The starting design is a 64-residue, three-helix minibinder modelled against an elongation factor Tu-type domain-containing protein from Thermococcaceae.

Target sequence: MGFLSRLFGGKKETDTEEIQIVSRKPVGKFHVEKVFHIMGRETLVGTVERGVIYPGYKVKGKKAAVIYRIEKGRKAVDFVVDGDKAALILEGITKAEEGDTLEVYQS

Starting design: NPIEKAKELLSSVAVAIIFASEDNEEAQKTEDEFIEIINKGFSSLEEYEEIYKKMKKYLDSIEQ

Here is the predicted structure of the unmutated complex.
Amino acid sequence: MGFLSRLFGGKKETDTEEIQIVSRKPVGKFHVEKVFHIMGRETLVGTVERGVIYPGYKVKGKKAAVIYRIEKGRKAVDFVVDGDKAALILEGITKAEEGDTLEVYQS
Amino acid sequence: NPIEKAKELLSSVAVAIIFASEDNEEAQKTEDEFIEIINKGFSSLEEYEEIYKKMKKYLDSIEQ
């Protein structure tokens, strides 16, 4: 990933690099039931309301974050579908609250 | 890196506990206590392994 180096060369001191959503249409929705902060990552527990959600997709709360890992029950899964209860373990912070429904984007 | 692997295992067992816990105040307090402990971090791999075993034992007990 050399793209960030192109923008400003090397690592910037800004920890506020924002996650960008480039798709115009969401591919899914996730209803947030609980929010945890576990070992430096925001974790959203809730239910997929629409679509199929994969790691690497982005969720949009007040801020966008990348889905680092998805867990369902006791294990990591490759994706979750409409109706699944899941944990979305994020890179970045959405600042979502309980009861929020977040749009999910592929890119 | 063994410490980073241990941290991933702790995160996963914490999520498993969340999924397995009953929706009541006592269970939520226990979740919060474990999460608070692991978020403080430890200075050695042995300490990470010790807390993992405690959390795994707890998880096994609530899934019975």

Helix 1 lies across the target's strands, with binder Ala14 and Ile18 against target Ile38 and Phe36, Val15 against target Ala87, and Phe19 against target Lys85, Ala86 and Ala87. Binder Glu8 and Ser12 hydrogen-bond to target Tyr68 and Glu71, respectively. Helix 2 runs beside target residues 36 to 39, while Asp60 and Glu63 of helix 3 form salt bridges with target Arg74. All structures and outcomes here come from computation, not from measurement.

## Mutant 1: F19V and L59W

With F19V and L59W, predicted engagement with the target falls sharply, and no reliable bound arrangement emerges. Valine removes the helix 1 ring that covers target Gly73 and Lys85 to Ala87, while tryptophan adds bulk where the binder's Leu59 meets target Arg74. Either lost coverage or crowding could be responsible.

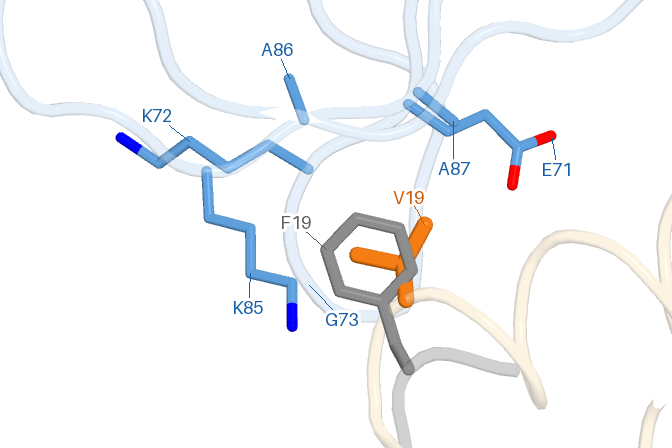
F19V beside target Gly73 and Lys85 to Ala87, with the old side chain gray, the new one orange and target residues blue. Here and below, any dashes link polar atoms that lie close in one sampled model; only those that persist from model to model count as bonds in the text.

## Mutant 2: F19E

The F19E variant's predicted affinity decreases. Glutamate hydrogen-bonds to the backbone of target Arg74 but gives up the phenylalanine's packing. This patch probably suits a broad nonpolar side chain, which would also fit the result with valine.

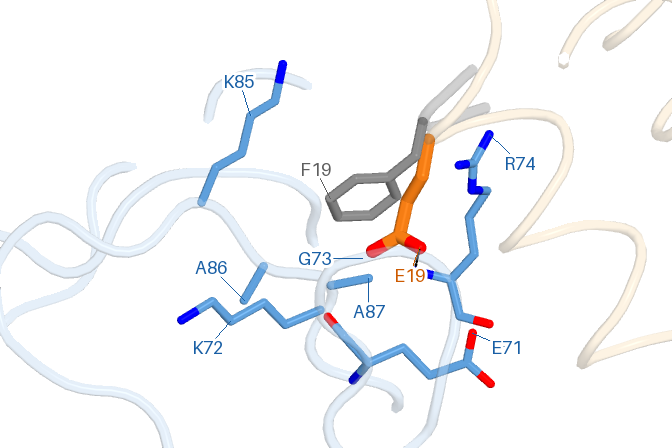
F19E with target Gly73, Arg74 and Lys85 to Ala87.

## Mutant 3: L10F and I38K

Computed against the best design so far, L10F with I38K is strongly negative for binding. The binder's Leu10 (helix 1) and Ile38 (helix 2) both originally rest against target Met39. A larger ring or an added charge may disrupt this nonpolar cluster, but the mutant cannot be placed on the target with enough certainty to tell.

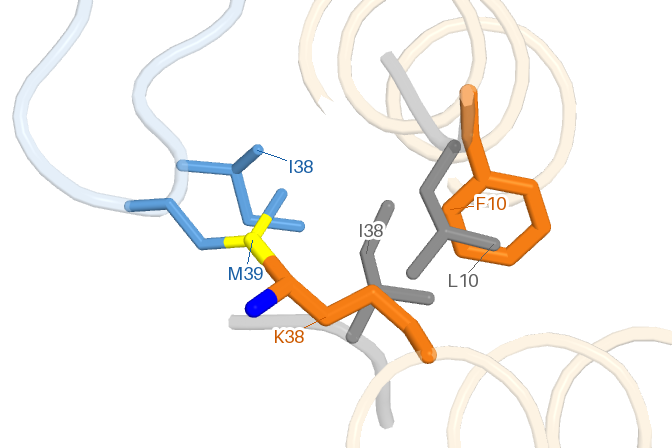
L10F and I38K near target Ile38 and Met39.

## Mutant 4: S11I

The S11I variant is predicted to be a weaker binder than the best design so far. Ser11 of helix 1 only grazes target Ile38, whereas isoleucine reaches target Met39, Arg41 and Ile89. The added contacts do not explain the loss, though a branched side chain may fit poorly here.

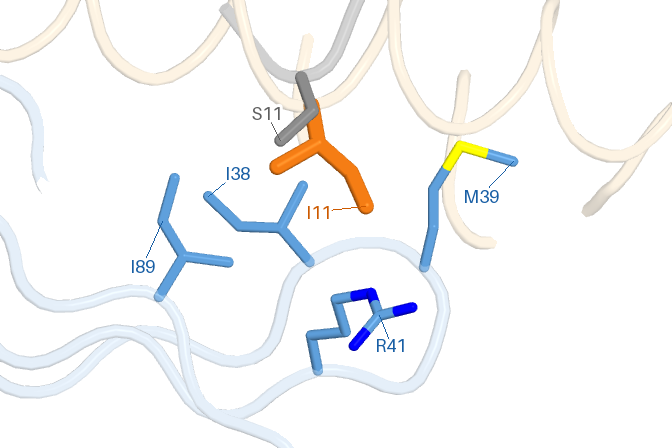
S11I among target Ile38, Met39, Arg41 and Ile89.

## Mutant 5: D60E and E63T

D60E with E63T is expected to leave binding about as it is. Both helix 3 salt bridges to target Arg74 disappear, although the new Thr63 still touches it and binder Lys56 no longer sits near its like charge. The bridges may be worth little, or the relieved repulsion may offset their loss.

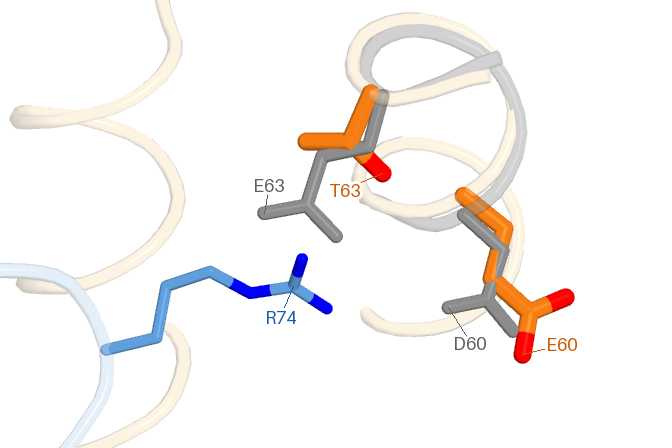
D60E and E63T near target Arg74.

## Mutant 6: I18S and E31M

Modelling suggests that, with I18S and E31M, the binder loses affinity. Serine at 18 leaves target Phe36 for Val45, while methionine at 31, in helix 2, makes firmer contact with Phe36 than glutamate did. The binder repositions and loses the hydrogen bond from its Glu8 to target Tyr68. Methionine may be a poor substitute for the cover that Ile18 provided, but the mutations are not tested separately.

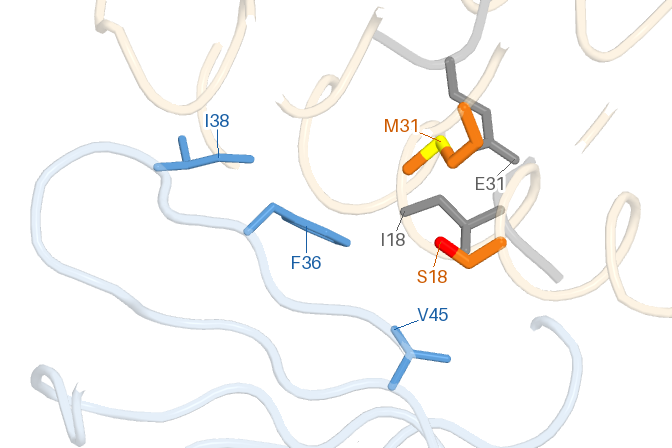
I18S and E31M near target Phe36, Ile38 and Val45.

## Mutant 7: A14F and K56Y

With A14F and K56Y, predicted engagement fades. Phenylalanine keeps the alanine's contact with target Ile38 and adds Phe36. Tyrosine removes a positive charge near target Arg74 and makes no lasting contact. Both changes look harmless or helpful, so the contacts leave the decline unexplained.

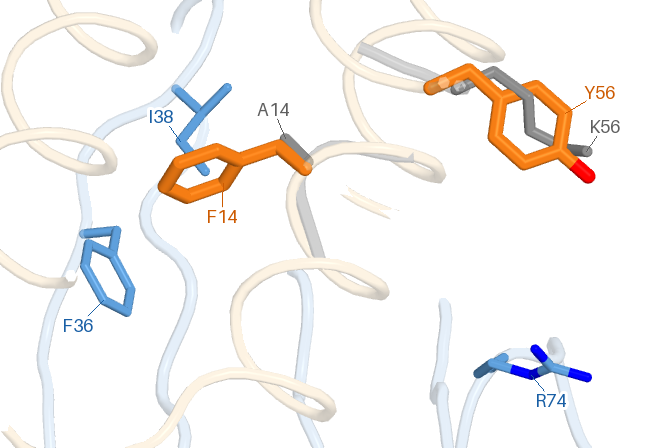
A14F and K56Y with target Phe36, Ile38 and Arg74.

## Mutant 8: K7M and D23W

With K7M and D23W, predicted affinity decreases greatly. Methionine at 7, in helix 1, lies against target Met39 as lysine did. Loop residue Asp23 only skims target Lys34, whereas tryptophan presses against target Glu33, Val45 and Lys85. A bulky ring may be unwelcome among these charged groups, although neither mutation is isolated.

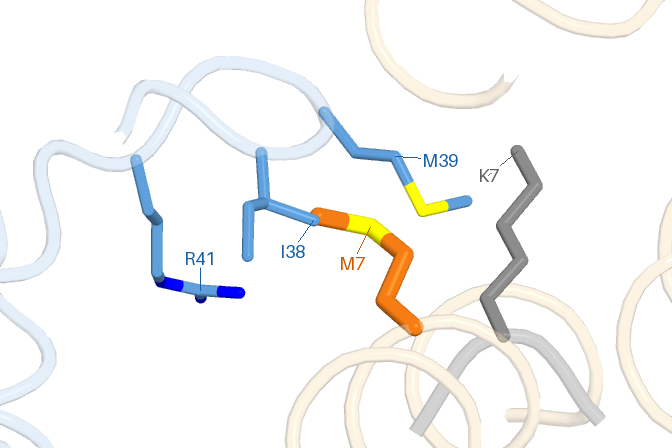
K7M near target Ile38, Met39 and Arg41.

## Mutant 9: V15I and Y58F

Computed against the best design so far, V15I with Y58F is positive for binding, and both are carried forward. Isoleucine at 15 keeps target Glu71 and trades Ala87 for Thr43 and Ile89, plausibly filling the space over the strands better than valine. Binder Glu22 gains a salt bridge to target Lys85, while also nearing the like-charged Glu33. Position 58, in helix 3, has no persistent target contact in either form, but an indirect contribution remains possible.

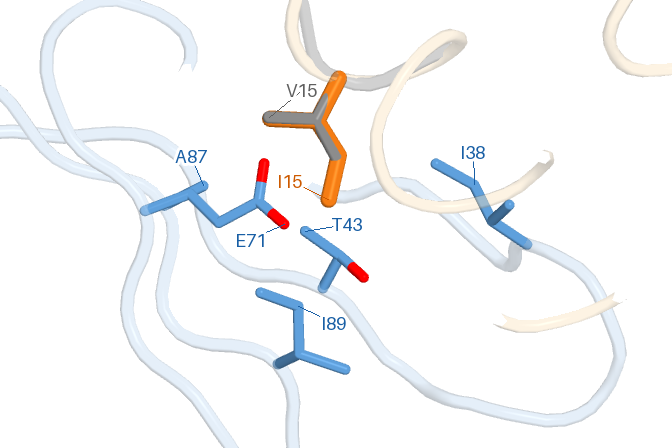
V15I among target Ile38, Thr43, Glu71, Ala87 and Ile89.

## Mutant 10: K7L

The K7L variant is predicted to be a stronger binder and becomes the best design so far. Lysine touched only target Met39, while leucine also reaches target Phe8 and Ile38, a nonpolar group that likely suits an uncharged side chain. The binder settles differently, bringing its Ala14 onto target Phe36 and its Glu8 into a salt bridge with target Arg69. This result also hints that losing the lysine was not the problem in mutant 8.

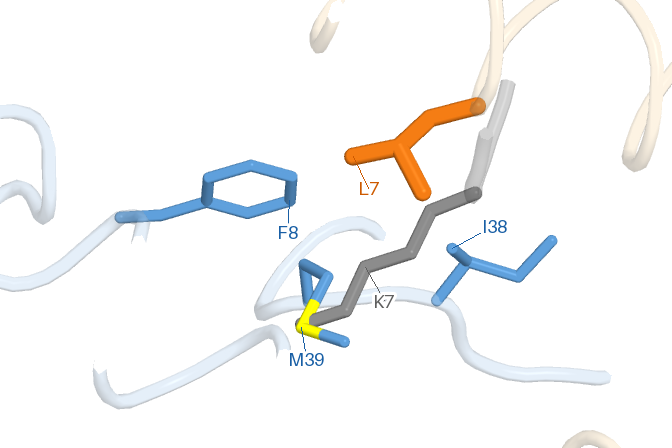
K7L with target Phe8, Ile38 and Met39, the old binder superimposed on the new pose.

## Mutant 11: E8M

E8M is expected to leave binding essentially unchanged and is not kept. Methionine exchanges the glutamate's hydrogen bond to target Tyr68 and salt bridge to Arg69 for nonpolar contact with Tyr68 and Ile89. The two kinds of interaction appear comparable in value at this helix 1 position.

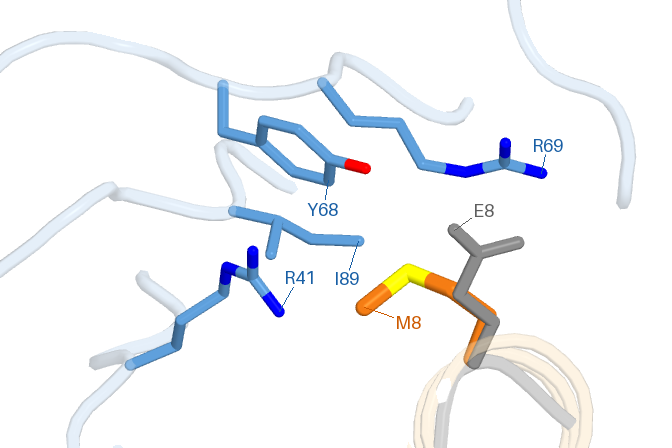
E8M near target Arg41, Tyr68, Arg69 and Ile89.

## Mutant 12: S12I and A16W

Modelling suggests that, with S12I and A16W, the binder loses a great deal of affinity. Isoleucine at 12 cannot keep the serine's hydrogen bond to target Glu71 and lies against Arg69 instead. Tryptophan at 16 bonds to Glu71 and retains the alanine's contact with target Arg74. The binder moves, however, parting its Leu7 from target Ile38 and its Glu8 from the Arg69 salt bridge. The combined bulk may displace helix 1.

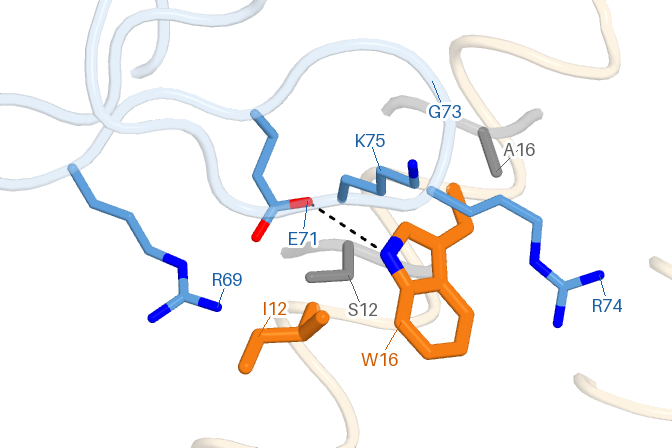
S12I and A16W near target Arg69, Glu71 and Arg74.

## Mutant 13: E31R and D60N

With E31R and D60N, predicted engagement intensifies, and both mutations join the best design so far. Arginine at 31 lies along target Lys34, replacing a salt bridge with a pairing of like charges. Position 60 by now has no stable target contact as either residue. These local changes do not explain the gain. It may arise elsewhere, as binder Leu7 reaches target Gly9, binder Ser11 meets target Phe36, and binder Ile38 forms a backbone hydrogen bond with target Gly10.

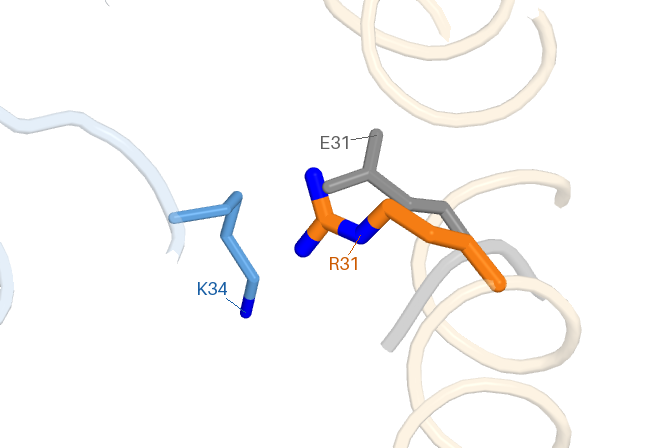
E31R beside target Lys34.

## Mutant 14: I18E and L45M

With I18E and L45M, predicted affinity decreases steeply. The binder's Ile18 spans target Lys34, Phe36 and Val45, of which glutamate retains only Phe36. Methionine at 45, in helix 3, loses the leucine's faint contact with target Phe8. The binder also shifts, breaking the salt bridge from its Glu4 to target Arg41. Together with mutant 6, this suggests that position 18 prefers a nonpolar residue, though both mutants carry a second change.

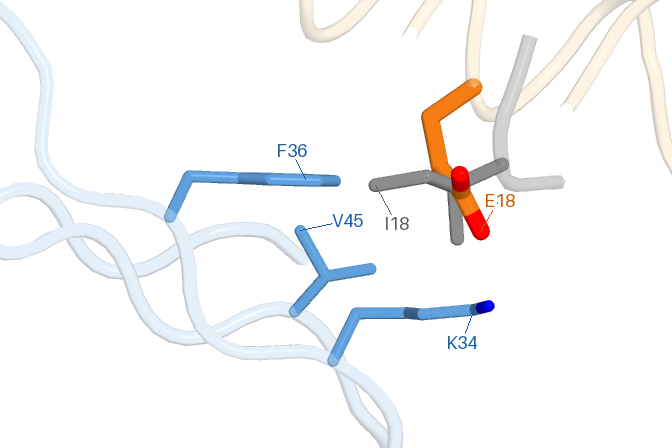
I18E with target Lys34, Phe36 and Val45.

## Mutant 15: S12N and D32R

Computed against the best design so far, S12N with D32R is strongly negative for binding. Asparagine at 12 loses the hydrogen bond to target Glu71, and arginine at 32, in helix 2, loses the aspartate's salt bridge to target Lys34. The binder changes position, and its Ile3 and Leu7 release target Phe8 and Gly9. Either broken polar link could contribute.

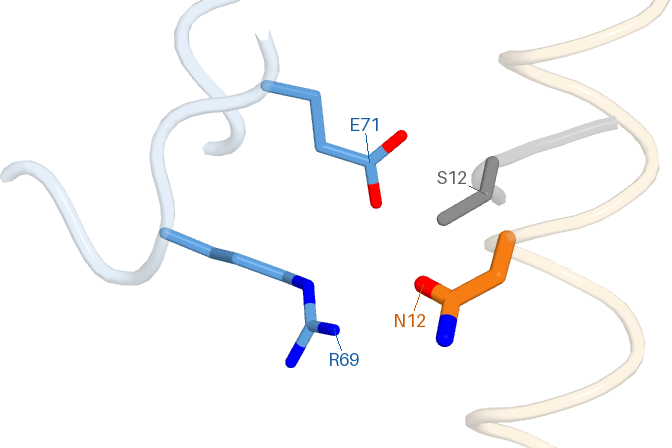
S12N near target Arg69 and Glu71.

## Mutant 16: E8D and L10A

The variant with E8D and L10A is predicted to be a weaker binder than the best design so far. Aspartate loses the salt bridge to target Arg69 and only brushes Arg41 and Tyr68. Alanine at 10 meets target Met39, whereas leucine lightly touched target Ile38, and the binder's altered position costs contacts near its N-terminus. Since methionine is tolerated at 8, reach may matter more than charge there, though L10A could also account for the loss.

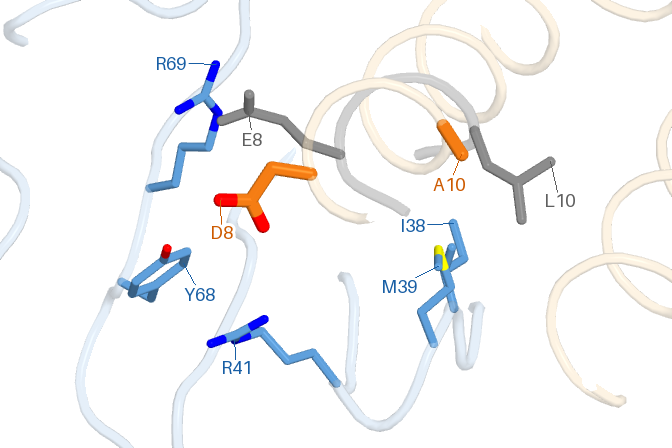
E8D and L10A near target Ile38, Met39, Arg41, Tyr68 and Arg69.

## Final design

The best design overall is mutant 13, which carries K7L, V15I, E31R, Y58F and D60N. It has a confidently modelled interface and is predicted to bind far better than the starting design.

Final sequence: NPIEKALELLSSVAIAIIFASEDNEEAQKTRDEFIEIINKGFSSLEEYEEIYKKMKKFLNSIEQ

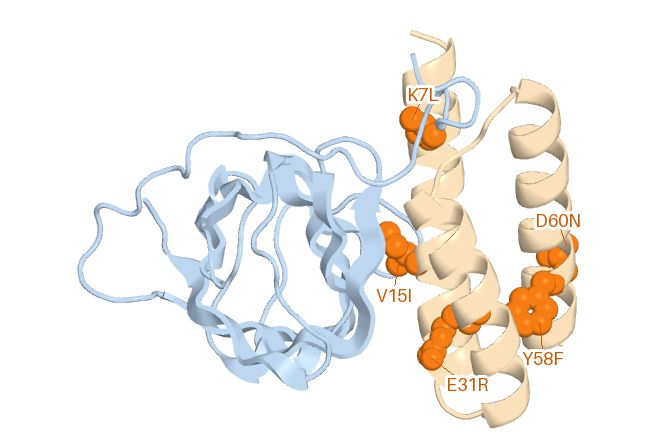
The final complex, with the target pale blue, the binder pale orange and side chains that differ from the start as orange spheres.

## What the target favors

The predictions favor a nonpolar stripe along helix 1. Binder Leu7 meets target Phe8 and Ile38, while Ile15 and Ile18 cover the strands around target Phe36, Thr43 and Val45. An aromatic residue at 19 lies over target Lys85 and Ala86. Of these positions, only 7 and 19 are tested by single mutations.

Between these anchors, the models favor keeping binder positions 11, 12, 14 and 16 small, with Ser12 bonding to target Glu71. Position 8 accepts a long side chain, either glutamate or methionine. Binder Glu4, Glu22 and Asp32 pair with target Arg41, Lys85 and Lys34, respectively, and the backbone of binder Ile38, Asn39 and Phe42 holds the target loop from Leu7 to Lys11. The helix 3 salt bridges to target Arg74 appear dispensable.

The predictions disfavor polar or charged replacements at binder positions 18 and 19, and added bulk at the small helix 1 positions, even when it creates new contacts.